# Reading a nanobody interface on Coccomyxa glutaredoxin-1, mutation by mutation

The nanobody in this walk-through covers a surface of glutaredoxin-1, from the alga Coccomyxa, where nonpolar side chains sit among charged ones. Glutaredoxins are small enzymes that use glutathione to reduce disulfide bonds. All structures and binding outcomes here were computed from predicted interfaces; none has been measured.

The target's sequence, which may be one domain of the protein: MASSVKAIVDRIILEYPVAVWGKSYCPYTKLTKEALFAVLPRSKVHTEDIDLRPDGDAIQAYLTLLTGKPTVPYVFVDGEFIGGSEETIALLQTGTLPALLAARDTRMPTPGPGVTT

The starting nanobody: QVQLQESGGGLVQAGGSLRLSCAASERTSRRSLMGWFRQGPGKEREFAAAITRILGNTYYADSVKGRFTISRDNDKNTVYLQMNSLKPDDTAVYYCAASRLASPSPEDFLLGKVYWGQGTQVTVSS

In silico complex, binder last:
Amino acid sequence: MASSVKAIVDRIILEYPVAVWGKSYCPYTKLTKEALFAVLPRSKVHTEDIDLRPDGDAIQAYLTLLTGKPTVPYVFVDGEFIGGSEETIALLQTGTLPALLAARDTRMPTPGPGVTT
Amino acid sequence: QVQLQESGGGLVQAGGSLRLSCAASERTSRRSLMGWFRQGPGKEREFAAAITRILGNTYYADSVKGRFTISRDNDKNTVYLQMNSLKPDDTAVYYCAASRLASPSPEDFLLGKVYWGQGTQVTVSS
């Protein structure tokens, strides 16, 4: 791996179904988190407030390089960058994002049939 | 066992068209980035096209932009590459690939586990 920041970001994006990179004082970050938690279990959504990290500026530089977006929040679903606040809320309002995540993991107790093997 | 299976390769005259298909297992089809690489005779494998799962964003190498169109049918777990206006330089083995990160960069294909297909031969005669 080329840098420790790249390794940290890539691990989190790969490990969690949803990863939100934000700042603790950012109202769009807060709105995005609230919208996600309204429809998804907390175990599916990982959040990082990069202003509270000593490597926060380096993380944002890498996220900007990776996504082309210079500002928080950055939302990743199954490793895919889907955008910031507006894009995430739009996908939630249409039901697109919850449906895609439900198809990913059928062990969720609701909605629909819980399929396990 | 088979995670990605390409089809649709063959022999075609210059100026012609082919459509490649890549069928993926349900688990592999949930990868955020799927796409195509190609390897021509005596050349290194190179990026051709990619598409993301959720947003459907597409990426193309300059050498194919405007002539190739990538598409994805998530219900069928299949990615397609429509190749038009084919040239002899397009002759290659075309490999389907899947990765967890949404970027057209080959380095980003390598960040997580990358699934590769077996490849399908495309030959464009002059």
């Amino acid at each position: 791996m080329a840098s420790s920041v790249k390794a940290i970001v890539d691990r989190i994006i790969l490990e969690y179904p949803v990863a939100v990179w934000g700042k603790s004082y950012c109202p769009y970050t807060k709105l995005t988190k609230e919208a996600l938690f309204a429809v998804l279990p907390r175990s599916k959504v990982h959040t990082e407030d990069i202003d509270l990290r000593p490597d926060g500026d380096a993380i944002q530089a890498y996220l900007t390089l990776l996504t082309g977006k210079p500002t928080v929040p950055y939302v990743f679903v199954d490793g895919e960058f889907i955008g910031g606040s507006e894009e995430t809320i739009a996908l939630l309002q249409t039901g697109t994002l919850p449906a895609l995540l439900a198809a990913r993991d059928t062990r969720m107790p609701t909605p629909g049939p819980g399929v396990t093997t | 066992q088979v995670q990605l299976q390409e089809s649709g390769g063959g022999l075609v005259q210059a100026g012609g068209s082919l459509r490649l298909s890549c069928a993926a297992s349900e688990r592999t089809s949930r990868r955020s980035l799927m796409g195509w690489f190609r390897q021509g005779p005596g050349k290194e494998r190179e990026f051709a096209a990619a598409i993301t799962r959720i947003l459907g964003n597409t990426y193309y190498a300059d050498s194919v932009k405007g002539r190739f169109t990538i598409s994805r049918d998530n219900d069928k777990n299949t990615v397609y590459l429509q190749m038009n206006s084919l040239k002899p330089d397009d002759t290659a083995v075309y490999y389907c690939a899947a990765s967890r990160l949404a970027s057209p960069s080959p380095e980003d294909f390598l960040l997580g586990k990358v699934y590769w297909g077996q490849g399908t031969q495309v030959t464009v005669s002059s």

Residues are numbered sequentially along each chain, not by an antibody scheme. In the starting model, the target contributed K6, D10, I13 and L14 from helices, V77, E80 and I82 from strands, D78 from a loop, and L100 from another helix. The binder met them with its three variable loops, CDR1 to CDR3. In CDR2, I54 lay against V77, I82 and L100, while R53 formed a salt bridge with D78. In CDR3, L101 touched D10, I13 and L14.

Each mutant below was built on the incumbent, the best design so far, and compared with it.

## 1. P104->G and S105->N

Modeling suggested that, upon P104->G and S105->N, the binder gained affinity for the target. The mutant became the incumbent.

Both positions are in CDR3, and neither P104 nor S105 had a lasting contact with the target. Afterwards G104 still had none, and N105 made only slight contact with target L66. The larger changes were next door: the binder's pose shifted, the S103 side chain hydrogen-bonded to the backbone of L66, and A102 gained a backbone-to-backbone hydrogen bond with F81. Glycine is more flexible than proline, which may have helped the loop settle, but the two mutations were not separated.

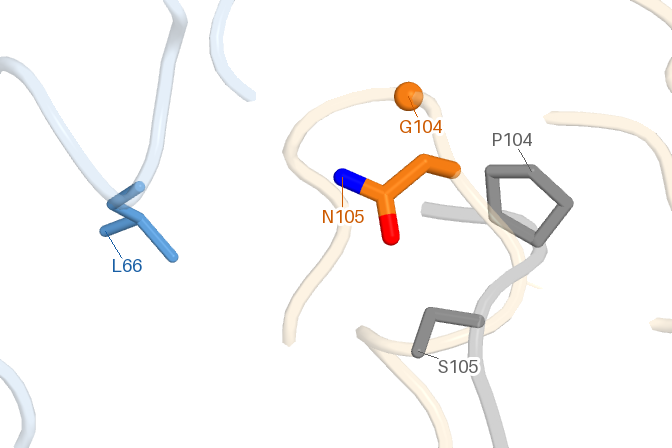
P104->G and S105->N near target L66, with the old binder laid onto the new pose; old side chains are gray, new ones orange and target residues blue. Each close-up shows one of several predicted models, with close polar atoms joined by dashes; the text counts only contacts that most of the models share.

## 2. I54->K and L111->W

Adding I54->K and L111->W to the binder was expected to make binding much weaker. The incumbent stayed.

In the incumbent, I54 in CDR2 touched V77, E80 and L100 of the target, and its backbone hydrogen-bonded to E80. L111 in CDR3 gave a backbone hydrogen bond to K6. The mutant had no reliable predicted placement, so its new contacts cannot be read. A charged lysine probably suits the nonpolar V77 and L100 poorly, though the tryptophan may share the blame.

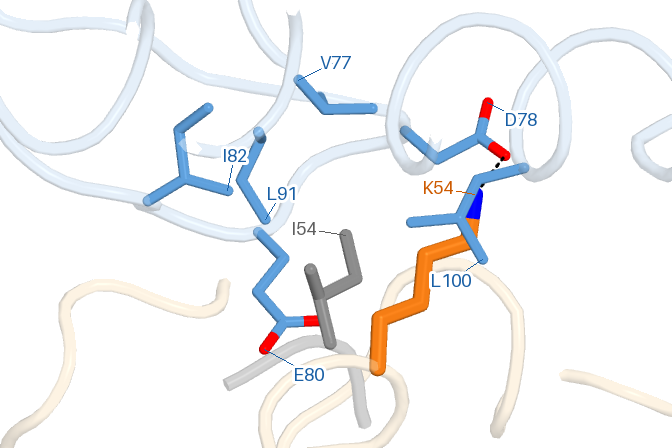
I54->K, with target residues V77, D78, E80, I82, L91 and L100.

## 3. N105->D

Affinity class for N105->D: compromised, by prediction. The incumbent was kept.

N105 in CDR3 had made slight contact with target L66. D105 made no lasting contact, the pose shifted, and the binder's L111 lost its backbone hydrogen bond to K6. This was a single mutation, so the predicted loss belongs to it. The likely reason is that aspartate brings a negative charge to a spot beside a nonpolar leucine, but the original contact was so small that the explanation is tentative.

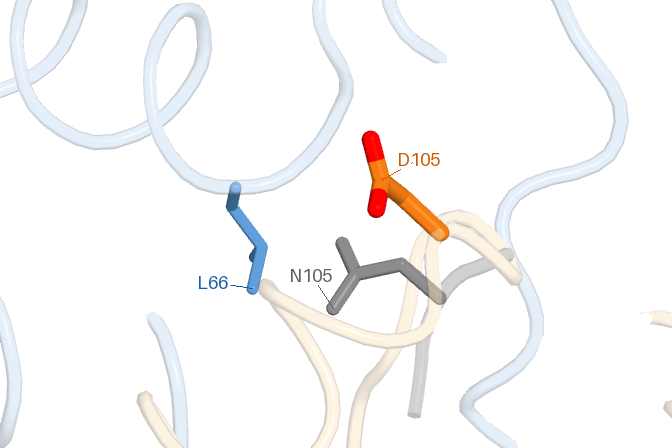
N105->D beside target L66.

## 4. S29->G and I54->T

The binder bearing S29->G and I54->T was predicted to stick to the target worse than the incumbent, which therefore remained.

S29, in CDR1, touched nothing lasting on the target, and neither did G29. At position 54, threonine kept the backbone hydrogen bond to E80, added another hydrogen bond to E80, and contacted E80, I82 and L100. It lost the contact with V77. L101 also regained contact with L14 as the pose shifted. Threonine is smaller and more polar than isoleucine, which may have cost some nonpolar contact, but the new contacts do not clearly account for the result.

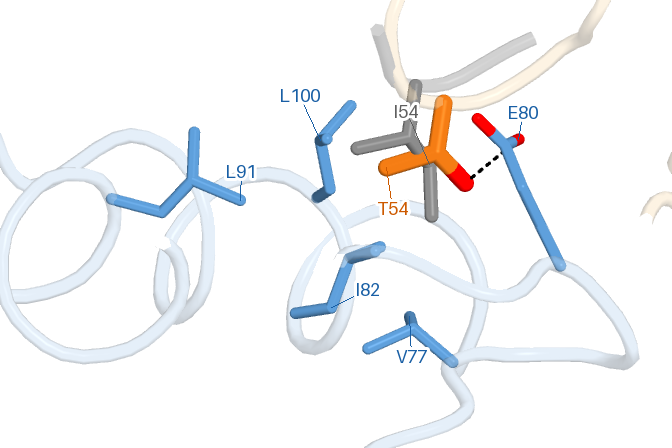
I54->T, with target residues V77, E80, I82, L91 and L100.

## 5. L101->R and A102->K

Modeling suggested that, upon L101->R and A102->K, the binder lost much of its affinity for the target. The incumbent stayed in place.

Both residues are in CDR3. L101 had rested against target I13 and L66; R101 instead came close to K6, which carries the same positive charge. A102 had paired backbone to backbone with G79 and F81 and touched E80. K102 kept the F81 bond, lost the one to G79, and reached across I13, L14, F76 and G79. Repulsion between R101 and K6 is a plausible cause, although K102 changed at the same time.

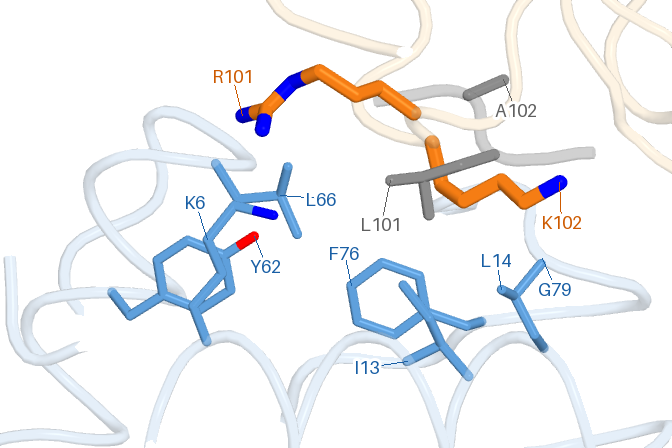
L101->R and A102->K, with target residues K6, I13, L14, Y62, L66, F76 and G79.

## 6. I54->L and L55->I

Adding I54->L and L55->I to the binder was expected to make binding weaker. The incumbent was not replaced.

These CDR2 mutations swapped two nonpolar side chains for others of the same size. L54 had the same listed contacts as I54: V77, E80 and L100, plus the backbone hydrogen bond to E80. I55 kept its backbone bond to E80 and its contact with I82, but lost the one L55 had made with L91. That is a small change, and the contacts do not fully explain the result. Side-chain shape may matter here.

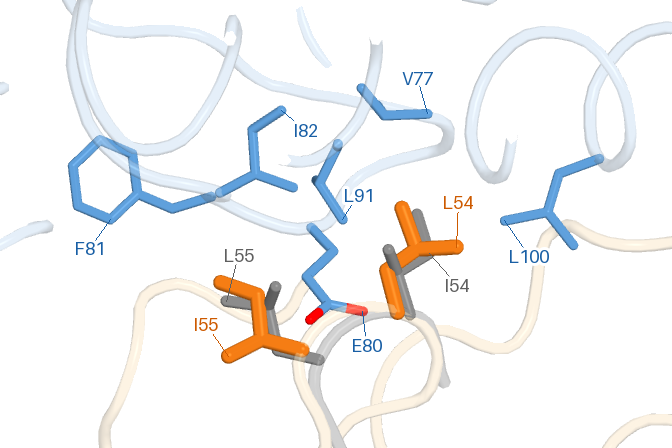
I54->L and L55->I, with target residues V77, E80, F81, I82, L91 and L100.

## 7. L111->E

Affinity class for L111->E: unaltered, by prediction. With no gain, the incumbent was retained.

L111 in CDR3 had offered only a backbone hydrogen bond to target K6. E111 lost that bond, but its negative side chain formed a salt bridge with the positive K6. Elsewhere, the pose shifted and L55 lost contact with L91. The new charge pairing may have been offset by these losses.

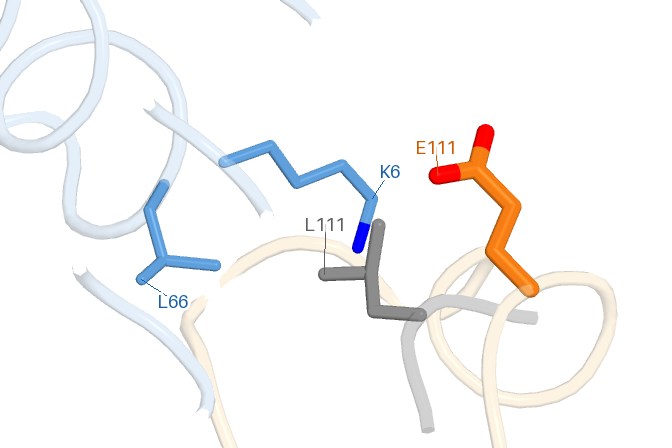
L111->E, with target residues K6 and L66.

## 8. L101->G and A102->F

The binder bearing L101->G and A102->F was predicted to stick to the target as well as the incumbent, which was carried on unchanged.

G101 gave up the leucine's contacts with I13 and L66, keeping only light touches on L14 and G79. F102 kept both backbone hydrogen bonds, to G79 and F81, but not the contact with E80. L111 also lost its backbone bond to K6. On contacts alone a loss might have been expected; why none was predicted is unclear. The pair does show that this stretch tolerated a large nonpolar side chain at 102 alongside a glycine at 101.

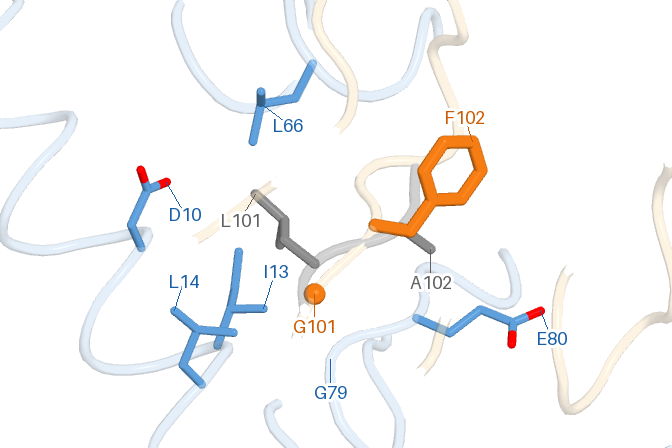
L101->G and A102->F, with target residues D10, I13, L14, L66, G79 and E80.

## 9. S29->R and L55->I

Modeling suggested that, upon S29->R and L55->I, the binder retained its affinity for the target. The incumbent was unchanged.

R29 in CDR1 found no lasting partner, just as S29 had none. I55 again kept its backbone bond to E80 and its contact with I82 while losing L91. So L55->I, which was also in mutant 6, was tolerated here. This hints that I54->L was the costlier half of that earlier pair, unless S29->R made up for a loss.

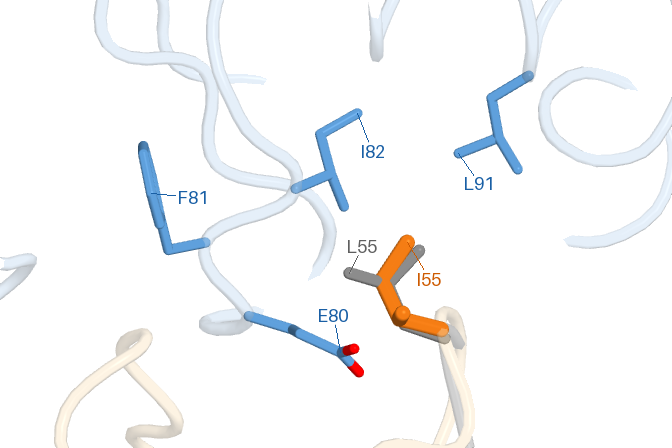
L55->I, with target residues E80, F81, I82 and L91.

## 10. R30->N and T52->G

Adding R30->N and T52->G to the binder was expected to make binding much weaker. The incumbent held.

R30 in CDR1 had formed a salt bridge with target D78, although it also sat near the like-charged R104. T52 in CDR2 had hydrogen-bonded to E80. No trustworthy pose emerged for the mutant. Asparagine has no charge to pair with D78, and glycine has no side chain to bond with E80, so both mutations may have contributed.

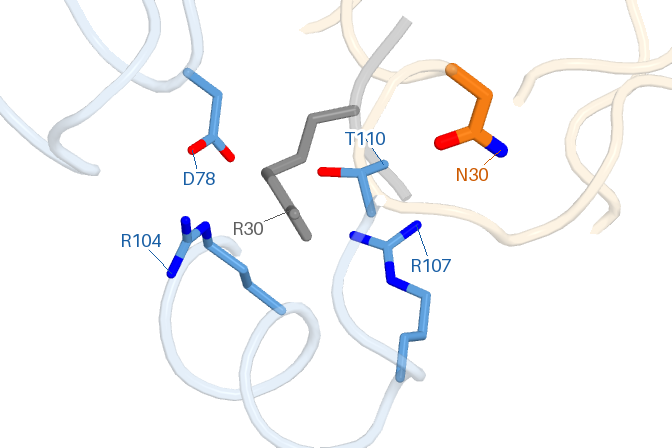
R30->N laid onto the earlier design's pose, with target residues D78, R104, R107 and T110.

## 11. R53->G and R100->Q

Affinity class for R53->G and R100->Q: compromised, by prediction. The incumbent went forward again.

R53 in CDR2 had made a salt bridge with D78 and a backbone hydrogen bond to E80; G53 kept only the latter. R100 in CDR3 had touched L14 and hydrogen-bonded to its backbone; Q100 kept only the touch. The lost charge pairing with D78 is a likely contributor, but the mutations cannot be told apart.

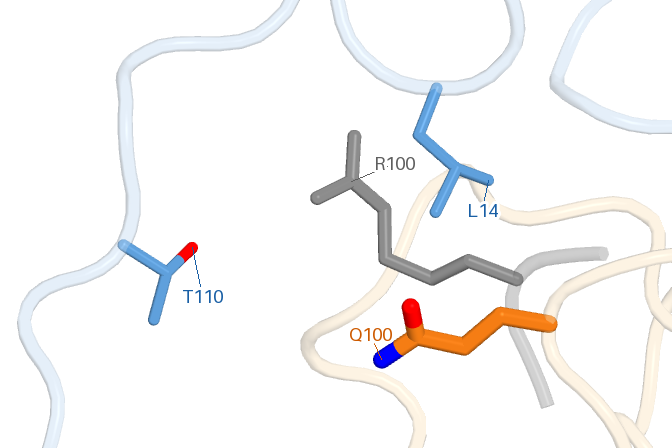
R100->Q, with target residues L14 and T110.

## 12. D108->L

The binder bearing D108->L was predicted to stick to the target better than the incumbent, and it took over that role.

D108 in CDR3 had made only slight contact with target L66. L108 lay against both L65 and L66. The pose shifted, G104 gained a backbone-to-backbone hydrogen bond with L66, and L111 came into contact with K6. Exchanging a charged side chain for a nonpolar one beside two leucines probably explains the gain.

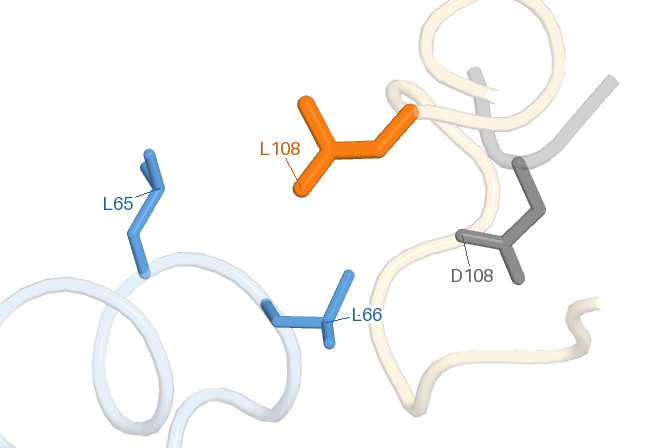
D108->L, with target residues L65 and L66.

## 13. L55->A and N105->L

Modeling suggested that, upon L55->A and N105->L, the binder lost much of its affinity for the target. The incumbent stayed.

A55 kept the backbone bond to E80 but was too short to hold the contact with I82. L105 touched more of the target than N105 had, reaching L66, T67 and G68. Meanwhile R100 lost its contact with L14 and its hydrogen bond to that residue's backbone. The shortened side chain at 55 may have hurt, but the extra contact at 105 brought no predicted benefit.

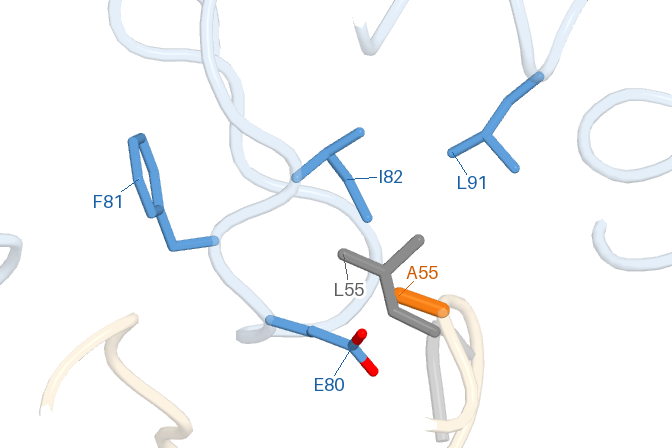
L55->A, with target residues E80, F81, I82 and L91.

## 14. L108->Y and L111->E

Adding L108->Y and L111->E to the binder was expected to make binding tighter. The mutant became the incumbent.

Y108 kept the contacts with L65 and L66. E111 formed a salt bridge with K6, gave it a backbone hydrogen bond, and also touched Y62 and L66. Nearby, N105 gained hydrogen bonds to the backbones of L65 and L66 and a contact with T67. Opposite charges at E111 and K6 may have helped, but L111->E alone had been neutral in an earlier background, so the credit belongs to the pair.

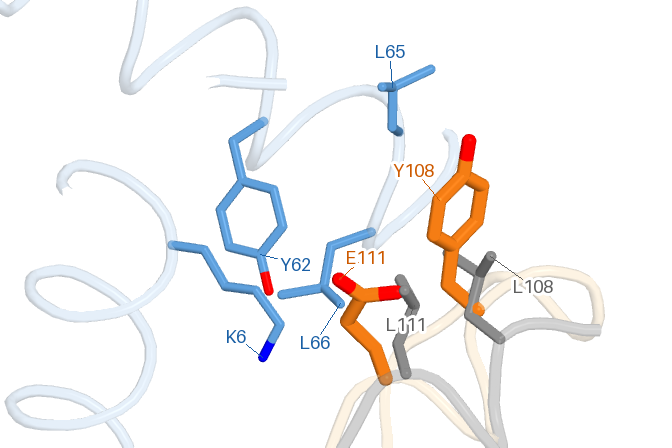
L108->Y and L111->E, with target residues K6, Y62, L65 and L66.

## 15. R30->Y and I54->N

Affinity class for R30->Y and I54->N: compromised, by prediction. The incumbent stood.

Neither R30 nor Y30 had a lasting contact in these models. I54 had touched V77, E80, I82, L91 and L100; N54 kept only L100 and the backbone bond to E80. R53 lost both its salt bridge with D78 and its backbone bond to E80. A polar asparagine probably suits this nonpolar patch less well than isoleucine.

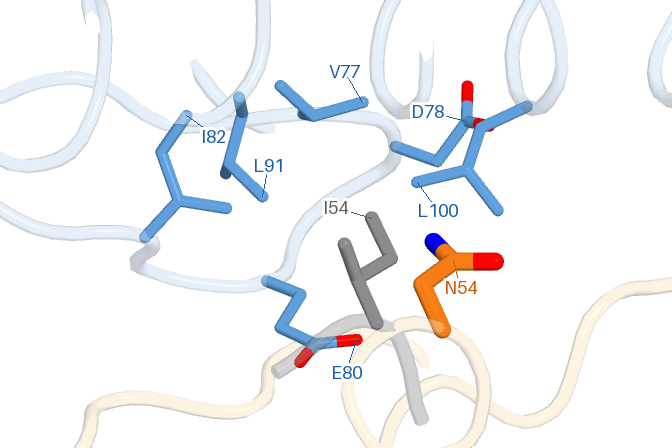
I54->N, with target residues V77, D78, E80, I82, L91 and L100.

## The design that came through

The best design overall was mutant 14, predicted to bind far better than the start. It carries P104->G, S105->N, D108->Y and L111->E, all in CDR3: QVQLQESGGGLVQAGGSLRLSCAASERTSRRSLMGWFRQGPGKEREFAAAITRILGNTYYADSVKGRFTISRDNDKNTVYLQMNSLKPDDTAVYYCAASRLASGNPEYFLEGKVYWGQGTQVTVSS

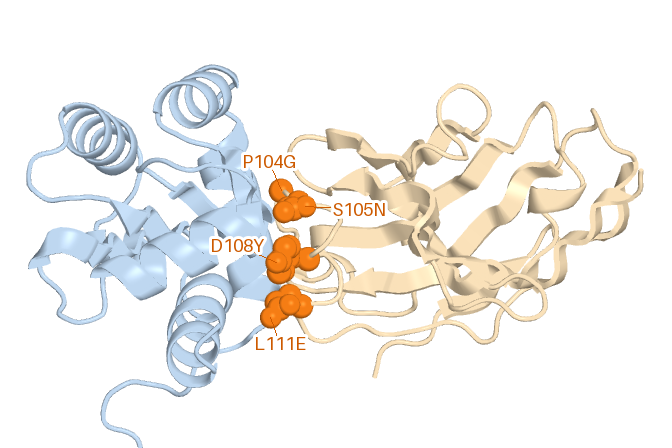
The whole final complex, with the target pale blue, the binder pale orange, and the side chains that differ from the start as orange spheres.

## What this target wants from a binder

The predictions favor a nonpolar anchor in CDR2. I54 sits among V77, I82, L91 and L100, and every replacement tried (lysine, threonine, leucine, asparagine) came out worse, though always alongside another mutation. Position 55 accepted isoleucine in one pairing; alanine appeared only in a much weaker pair.

Around that anchor, the predictions favor keeping R53 opposite D78 and T52 beside E80. R100, next to L14, also looks worth keeping. Each was lost only in a pair, so its own share is uncertain.

In CDR3, position 108 calls for a nonpolar or aromatic side chain against L65 and L66: leucine improved on aspartate, and tyrosine worked in the final pair. Position 105 favors asparagine over aspartate, while leucine there appeared only in a failing pair. At 111, glutamate can pair with K6, but it was neutral alone and part of a gain only with Y108.

The predictions advise against negative charge at 105 or 108, beside the leucines, and urge caution with positive charge at 101, near K6. They also suggest that more contact does not by itself mean tighter binding.